Scientist: How does a small protein grip an exposed strand whose backbone wants hydrogen bonds, with aromatic and charged side chains mingled around it and a helix alongside? That is the problem posed by this site on the addiction module toxin RelE from Candidatus Sungbacteria.

The target is: MPARKIEWIEYSSKYTRSFRKLPRGIQEKAREREYIFMADAFDPRLKTHKLHGIFQGYWGYSVDNKYRVIFRFLNGSDALFFDIGLHPIYGGSE

The starting minibinder is: MEEYTVRIRIQARYLSGGRYFYMVRAEITSRRSKKTRTVSVNFLSRGELSIEEVVEEALRRIRRKYGVIAEVEVSYLIQ

Predicted structure:
Amino acid sequence: MPARKIEWIEYSSKYTRSFRKLPRGIQEKAREREYIFMADAFDPRLKTHKLHGIFQGYWGYSVDNKYRVIFRFLNGSDALFFDIGLHPIYGGSE
Amino acid sequence: MEEYTVRIRIQARYLSGGRYFYMVRAEITSRRSKKTRTVSVNFLSRGELSIEEVVEEALRRIRRKYGVIAEVEVSYLIQ
């Protein structure tokens, strides 16, 4: 399958606030994962998946085994990062 | 005609698979509304770009979405 490249990421205020609260090591990991995401939003390492319920229309990907980014695709090669945080915060099942 | 100021930081440069990945963080502020948005402008290049070239490419993409850029401030962060 062709790669889903992302060339423009917009960050919500919620994402920005949540990111600032992360441990420094997780912040660094999140930045590493952003460039993987940029190259292919569906890279297997990210475990990108649809979300449901109150996050219908959004997606999640893994930063590590505990932390996730919630995002949605915009037009073309654009994405909106909505939030980042601990996995249980987003309602459980993936 | 809405004008913007832009504060740009080069966040990362990575070499992978014979291509350079550039991540540029930008804070874009409307001069009229005073609202600020944060974006990442991400692009690939076959060759390494100078700092000036990275900034120029990021601004080109920002101008496509935001039109008139009245003022640009650049920070260089190398990590």

Colleague: All structures and outcomes here come from a predictive model, so real binding may differ. The binder's third strand pairs with the target's strand at Glu7 and Ile9, while its helix covers the target's Trp8. Each round alters the binder and is compared with the baseline, the best design so far.

Scientist: What happens with Tyr22 to Leu in the second strand, Asn42 to Glu in the third and Ile62 to Lys in the helix?

Colleague: That is expected to be a much weaker binder, with no reliable pose. Tyr22 has no steady contact, but Asn42 lies against the target's Met38 and Ile62 against its Trp8. Charges may sit poorly on those nonpolar surfaces, though the swaps cannot be separated.

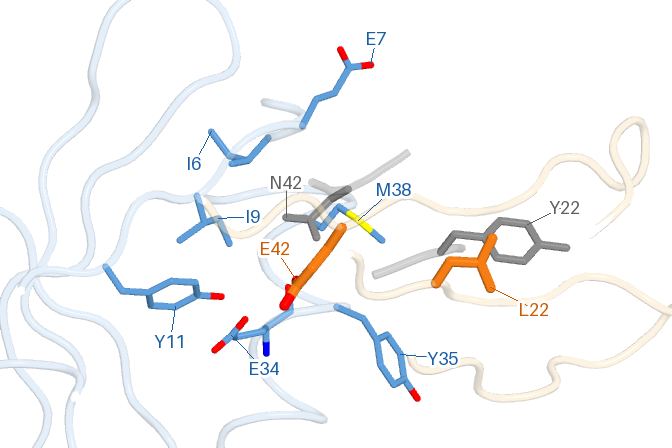
Asn42 to Glu and Tyr22 to Leu, overlaid on the earlier pose near the target's Glu7 and Met38, with old side chains gray, new ones orange and target residues blue. Only one of the repeated predictions is pictured each time, with dashes for its possible hydrogen bonds; some don't hold up in repeat predictions, and the text doesn't count them.

Scientist: And Gln11 to Lys in the first strand, with Phe21 to Tyr in the second?

Colleague: Predicted binding is about the same, so the baseline stays. Position 11 trades a glancing touch on the target's Arg31 for one on its Tyr35. Position 21 leaves the target's Met38 and Ala39, while the binder's Ala12 settles on Tyr35, perhaps compensating.

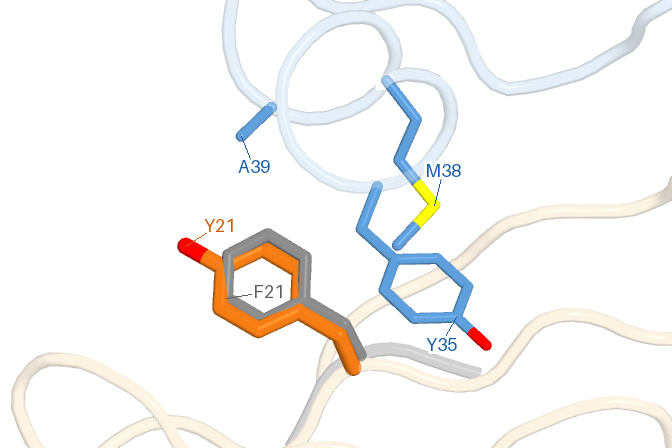
Phe21 to Tyr, with the target's Tyr35, Met38 and Ala39.

Scientist: What about Arg61 to Asp, in the helix?

Colleague: A weaker binder is expected. Arg61 forms a salt bridge with the target's Glu7, and the variant has no dependable pose. Aspartate probably replaces that attraction with repulsion.

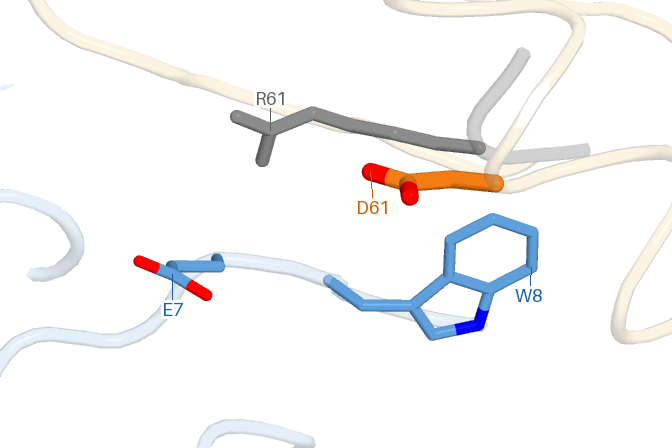
Arg61 to Asp, with the target's Glu7 and Trp8.

Scientist: Suppose Tyr14 goes to Met in the first strand, with Val39 to Phe and Asn42 to Tyr in the third.

Colleague: The prediction is a weaker binder, and its placement is uncertain. In the baseline, Tyr14 rests on the target's Tyr35, Val39 on its Trp8 and Glu10, and Asn42 on its Met38. The new rings might crowd the paired strands, or the lost Tyr14 ring might matter.

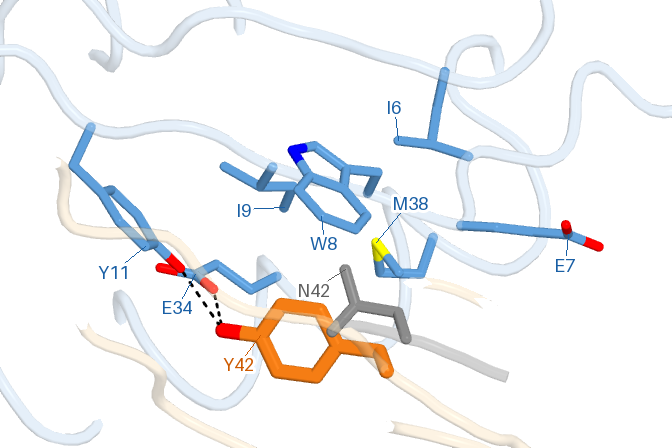
Asn42 to Tyr, with the target's Glu7, Trp8 and Met38.

Scientist: How do Thr38 to Tyr in the third strand and Lys65 to Arg in the helix fare?

Colleague: Together they are expected to make a stronger binder, which becomes the baseline. Tyr38 lies against the target's Tyr11, as threonine does, and adds a backbone hydrogen bond to it, extending the pairing. Arg65 keeps lysine's contact with the target's Trp8 and salt bridge to Asp78. The binder's Tyr66 also gains a hydrogen bond to the target's Glu10. Neither swap can take sole credit.

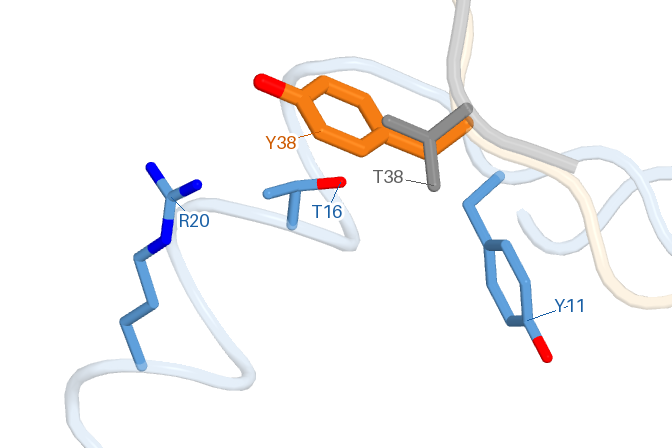
Thr38 to Tyr, with the target's Tyr11, Thr16 and Arg20.

Scientist: And Asn42 to Leu alone, on the pairing strand?

Colleague: This is expected to be a stronger binder and is carried forward. Leucine gives up asparagine's hydrogen bond to the backbone of the target's Ile6, but retains the backbone pairing with Glu7 and the contact with Met38. Its shape and hydrocarbon surface plausibly suit methionine well enough to outweigh that loss.

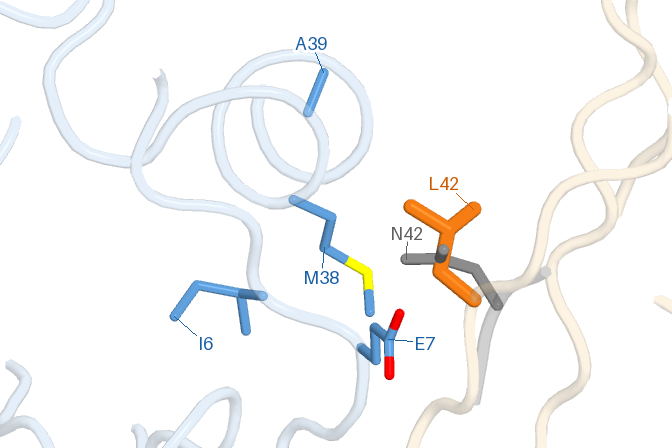
Asn42 to Leu, with the target's Ile6, Glu7 and Met38.

Scientist: What does Ile28 to Arg do in the second strand?

Colleague: It gives what should be a much weaker binder, by prediction. Isoleucine only grazes the target's Trp8, and arginine finds no lasting partner. The binder's Met23 gains contact with the target's Met38, while Arg25 loses its salt bridge to the target's Glu34. These shifts hardly explain the size of the drop; the charge may disturb the binder's own packing.

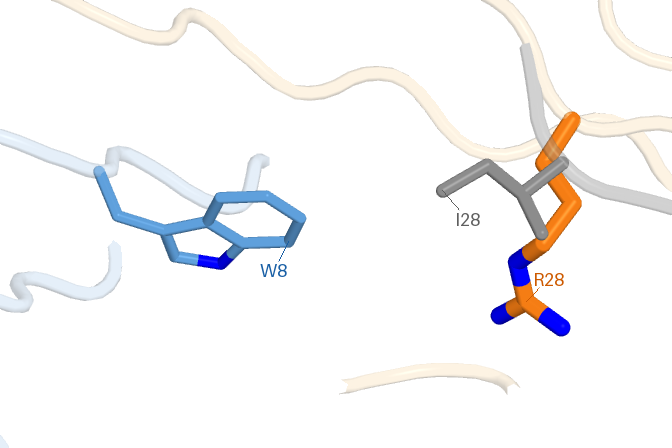
Ile28 to Arg, with the target's Trp8.

Scientist: What about Arg65 to Trp, in the helix?

Colleague: Expected binding hardly changes, and Arg65 stays. Tryptophan still covers the target's Trp8 but cannot form the salt bridge to Asp78. Other contacts rearrange: the binder's Arg13 reaches the target's Glu32 and Tyr35, while Arg25 loses a hydrogen bond to the target's Tyr11. The Asp78 bridge thus looks dispensable, at least with a large ring here.

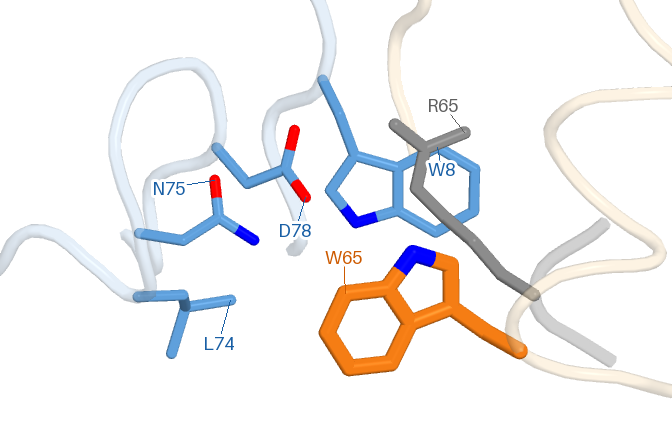
Arg65 to Trp, with the target's Trp8 and Asp78.

Scientist: And Arg25 to Glu, in the second strand?

Colleague: We expect a weaker binder. Arg25 hydrogen-bonds to the target's Tyr11, forms a salt bridge with Glu34 and lies against Arg31 despite their like charges. Glutamate keeps none of this. It might seem a natural partner for Arg31, but it is shorter and would repel Glu34.

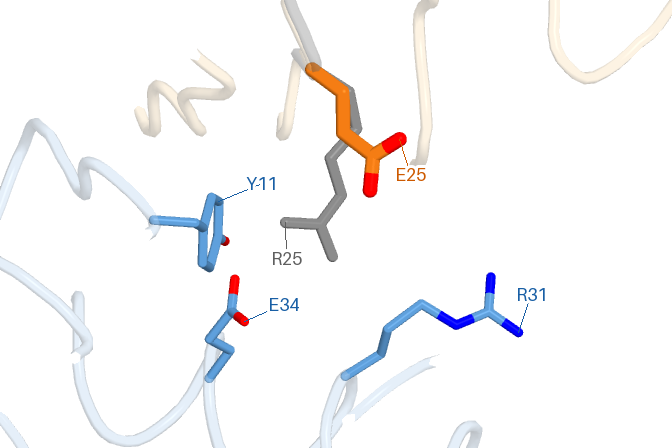
Arg25 to Glu, with the target's Tyr11, Arg31 and Glu34.

Scientist: What of Arg25 to Lys, with Val39 to Leu on the pairing strand and Arg65 to Asn in the helix?

Colleague: A much weaker binder is predicted. Lysine keeps the charge yet holds none of Arg25's contacts, suggesting that arginine's broad, hydrogen-bonding tip matters. Leu39 still meets the target's Trp8 and Glu10, while Asn65 touches Trp8 without the Asp78 bridge. Any of these swaps could contribute.

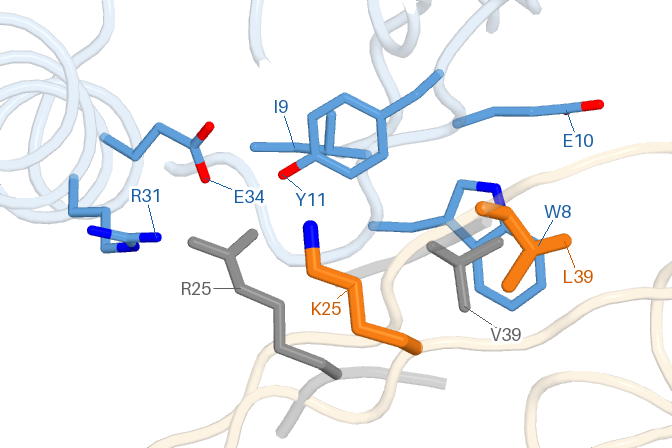
Val39 to Leu and Arg25 to Lys, with the target's Trp8, Glu10, Tyr11, Arg31 and Glu34.

Scientist: Take Arg65 to Trp again, now with the neighboring Tyr66 to His.

Colleague: The pair is expected to be a much weaker binder. Both residues still touch the target's Trp8, but the bridge to Asp78 and Tyr66's hydrogen bond to the target's Glu10 are gone. Since Trp65 alone is roughly neutral, histidine is implicated, at least in this combination. It probably lacks the reach of tyrosine's hydroxyl.

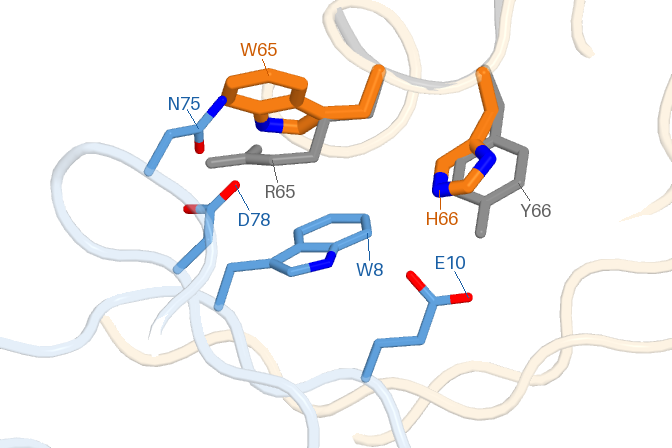
Arg65 to Trp and Tyr66 to His, with the target's Trp8, Glu10 and Asp78.

Scientist: How about Tyr38 to Pro and Leu42 to Ile on the pairing strand, plus Tyr66 to Trp?

Colleague: The model expects a far weaker binder and offers no trustworthy pose. In the baseline, Tyr38 and Leu42 pair with the backbone of the target's Tyr11 and Glu7, and Tyr66 bonds to its Glu10. Proline lacks an amide hydrogen and distorts strands, so it is a natural suspect, though tryptophan also removes a hydroxyl and isoleucine changes the branching.

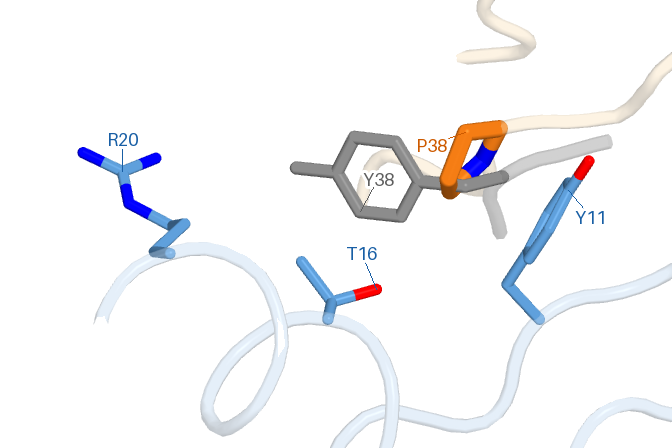
Tyr38 to Pro, with the target's Tyr11, Thr16 and Arg20.

Scientist: And Gln11 to Asn and Ile28 to Leu in the sheet, with Arg65 to Glu in the helix?

Colleague: This comes out as a much weaker binder in the prediction, without a settled pose. Gln11 and Ile28 only brush the target's Tyr35 and Trp8, respectively. Glu65 would put a negative charge beside the target's Asp78, which may cost more than simply removing the bridge, but this round does not isolate it.

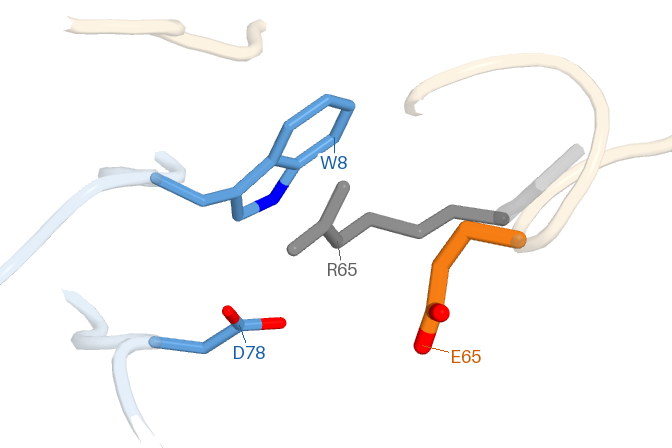
Arg65 to Glu, overlaid on the earlier pose, with the target's Trp8 and Asp78.

Scientist: What follows from Val39 to Ser and Val41 to Ile on the pairing strand, with Arg61 to Phe?

Colleague: The variant is expected to be a far weaker binder. Ser39 gains a hydrogen bond to the target's Glu10 but loses valine's contact with Trp8, which Ile41 retains. Phe61 abandons the salt bridge to the target's Glu7 and lies against Trp8, Glu10 and Asp78. A nonpolar ring among acids seems a poor exchange, as may be the smaller side chain at 39.

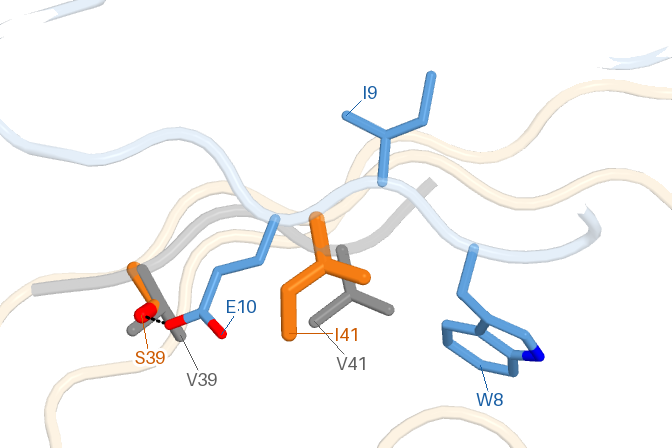
Val39 to Ser and Val41 to Ile, with the old binder overlaid on the new pose near the target's Trp8, Ile9 and Glu10.

Scientist: Consider Ala12 to Glu, Arg19 to Tyr and Ser40 to Gly, one in each strand.

Colleague: That makes for a weaker binder, according to the model. Glu12 only skims the target's Tyr35, where alanine nestles, and position 19 has no regular partner either way. Gly40 preserves the backbone bond to the target's Ile9 but loses serine's packing and hydrogen bond with Tyr11. Glycine may also loosen the strand.

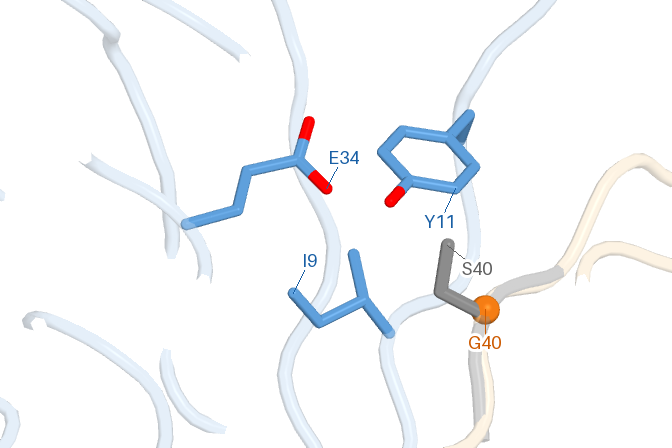
Ser40 to Gly, with the target's Ile9, Tyr11 and Glu34.

Scientist: And Gln11 to Glu, Phe21 to Ser and Ser40 to Ala, again one per strand?

Colleague: This is expected to be a much stronger binder, and it takes over as the baseline. Glu11 turns a faint touch on the target's Tyr35 into a hydrogen bond. Phe21 has no steady contact in the preceding baseline, and serine just grazes Tyr35, which the binder's Ala12 leaves. Ala40 drops the hydrogen bond to the target's Tyr11 but still packs there and pairs with Ile9. A methyl group may be all that spot needs, though the gain belongs to the trio.

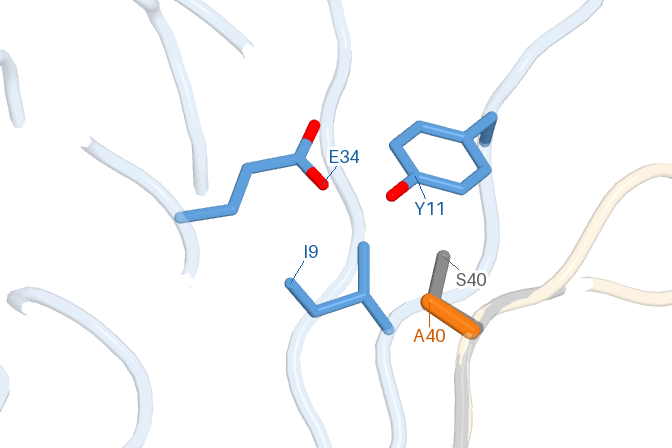
Ser40 to Ala, with the target's Ile9, Tyr11 and Glu34.

Scientist: What about Tyr38 to Asn and Leu42 to Tyr on the pairing strand, with Arg61 to Thr?

Colleague: Expect a much weaker binder, even though the backbone pairing survives. Asn38 stays on the target's Tyr11 but loses tyrosine's contact with Thr16 and hydrogen bond to Arg20. Tyr42 keeps the target's Met38 and adds Ala39, while Thr61 touches its Trp8 in place of the Glu7 bridge. Pairing alone appears insufficient without suitable side chains.

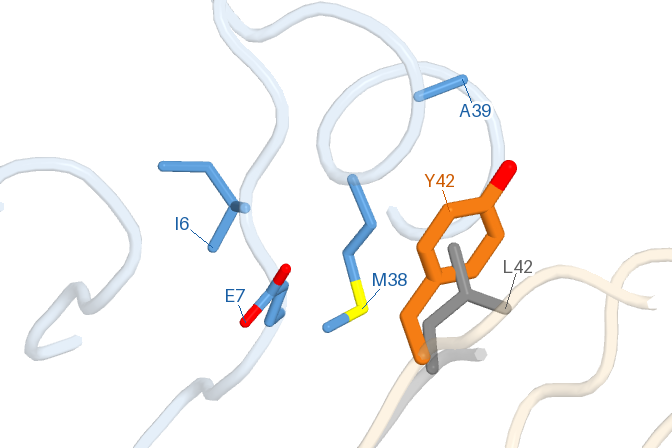
Leu42 to Tyr, with the target's Glu7, Met38 and Ala39.

Scientist: And Arg13 to Val in the first strand, with Arg25 to Gln in the second?

Colleague: A far weaker binder is the expectation. Valine loses Arg13's salt bridge to the target's Glu32 and its packing on Tyr35. Gln25 makes only fleeting contact with the target's Tyr11 and Arg31, and the Glu34 bridge disappears. Both swaps remove a long, positive side chain, probably loosening the hold on the target's helix.

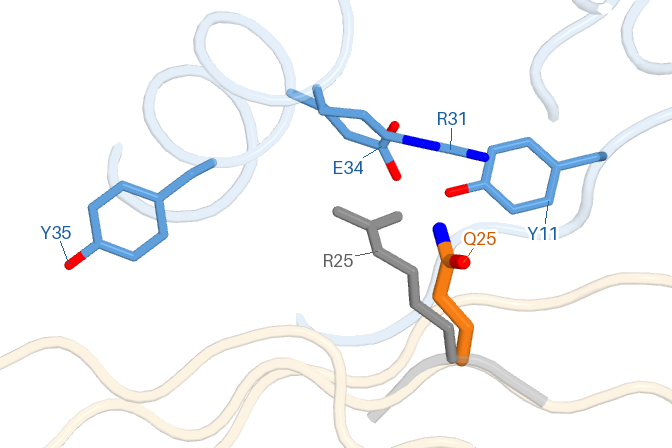
Arg25 to Gln, with the target's Tyr11, Arg31, Glu34 and Tyr35.

Scientist: Which design comes out best overall?

Colleague: The one carrying Glu11, Ser21, Tyr38, Ala40, Leu42 and Arg65. It is expected to be a much stronger binder than the starting design, and its interface is modelled with confidence.

Its sequence is: MEEYTVRIRIEARYLSGGRYSYMVRAEITSRRSKKTRYVAVLFLSRGELSIEEVVEEALRRIRRRYGVIAEVEVSYLIQ

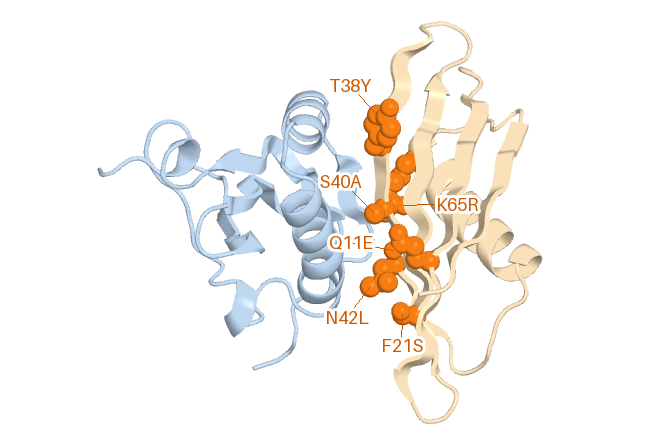
The final complex, with the target pale blue, the binder pale orange and side chains that differ from the start as orange spheres.

Scientist: So what does this target want from a binder?

Colleague: The predictions favor a strand that pairs through binder positions 38, 40 and 42 with the target's Tyr11, Ile9 and Glu7. Their preferred side chains are a far-reaching tyrosine at 38, a small alanine at 40 and leucine at 42, against the target's Met38. The binder's Val39, Val41 and Ile62 give nonpolar cover to the target's Trp8, joined by a large residue at 65 and by Tyr66, whose hydroxyl meets the target's Glu10.

Around this core, they favor arginines at 13, 25 and 61, facing the target's Glu32, Glu34 and Glu7. The binder's Glu11 and Met23 hold the target's Tyr35 with a hydrogen bond and nonpolar contact, respectively.

They argue against acids at 25 or 61, arginine at 28 and histidine at 66. Less certainly, since these appear only in combinations, they disfavor proline or glycine in the pairing strand, lysine at 25 and glutamate at 65.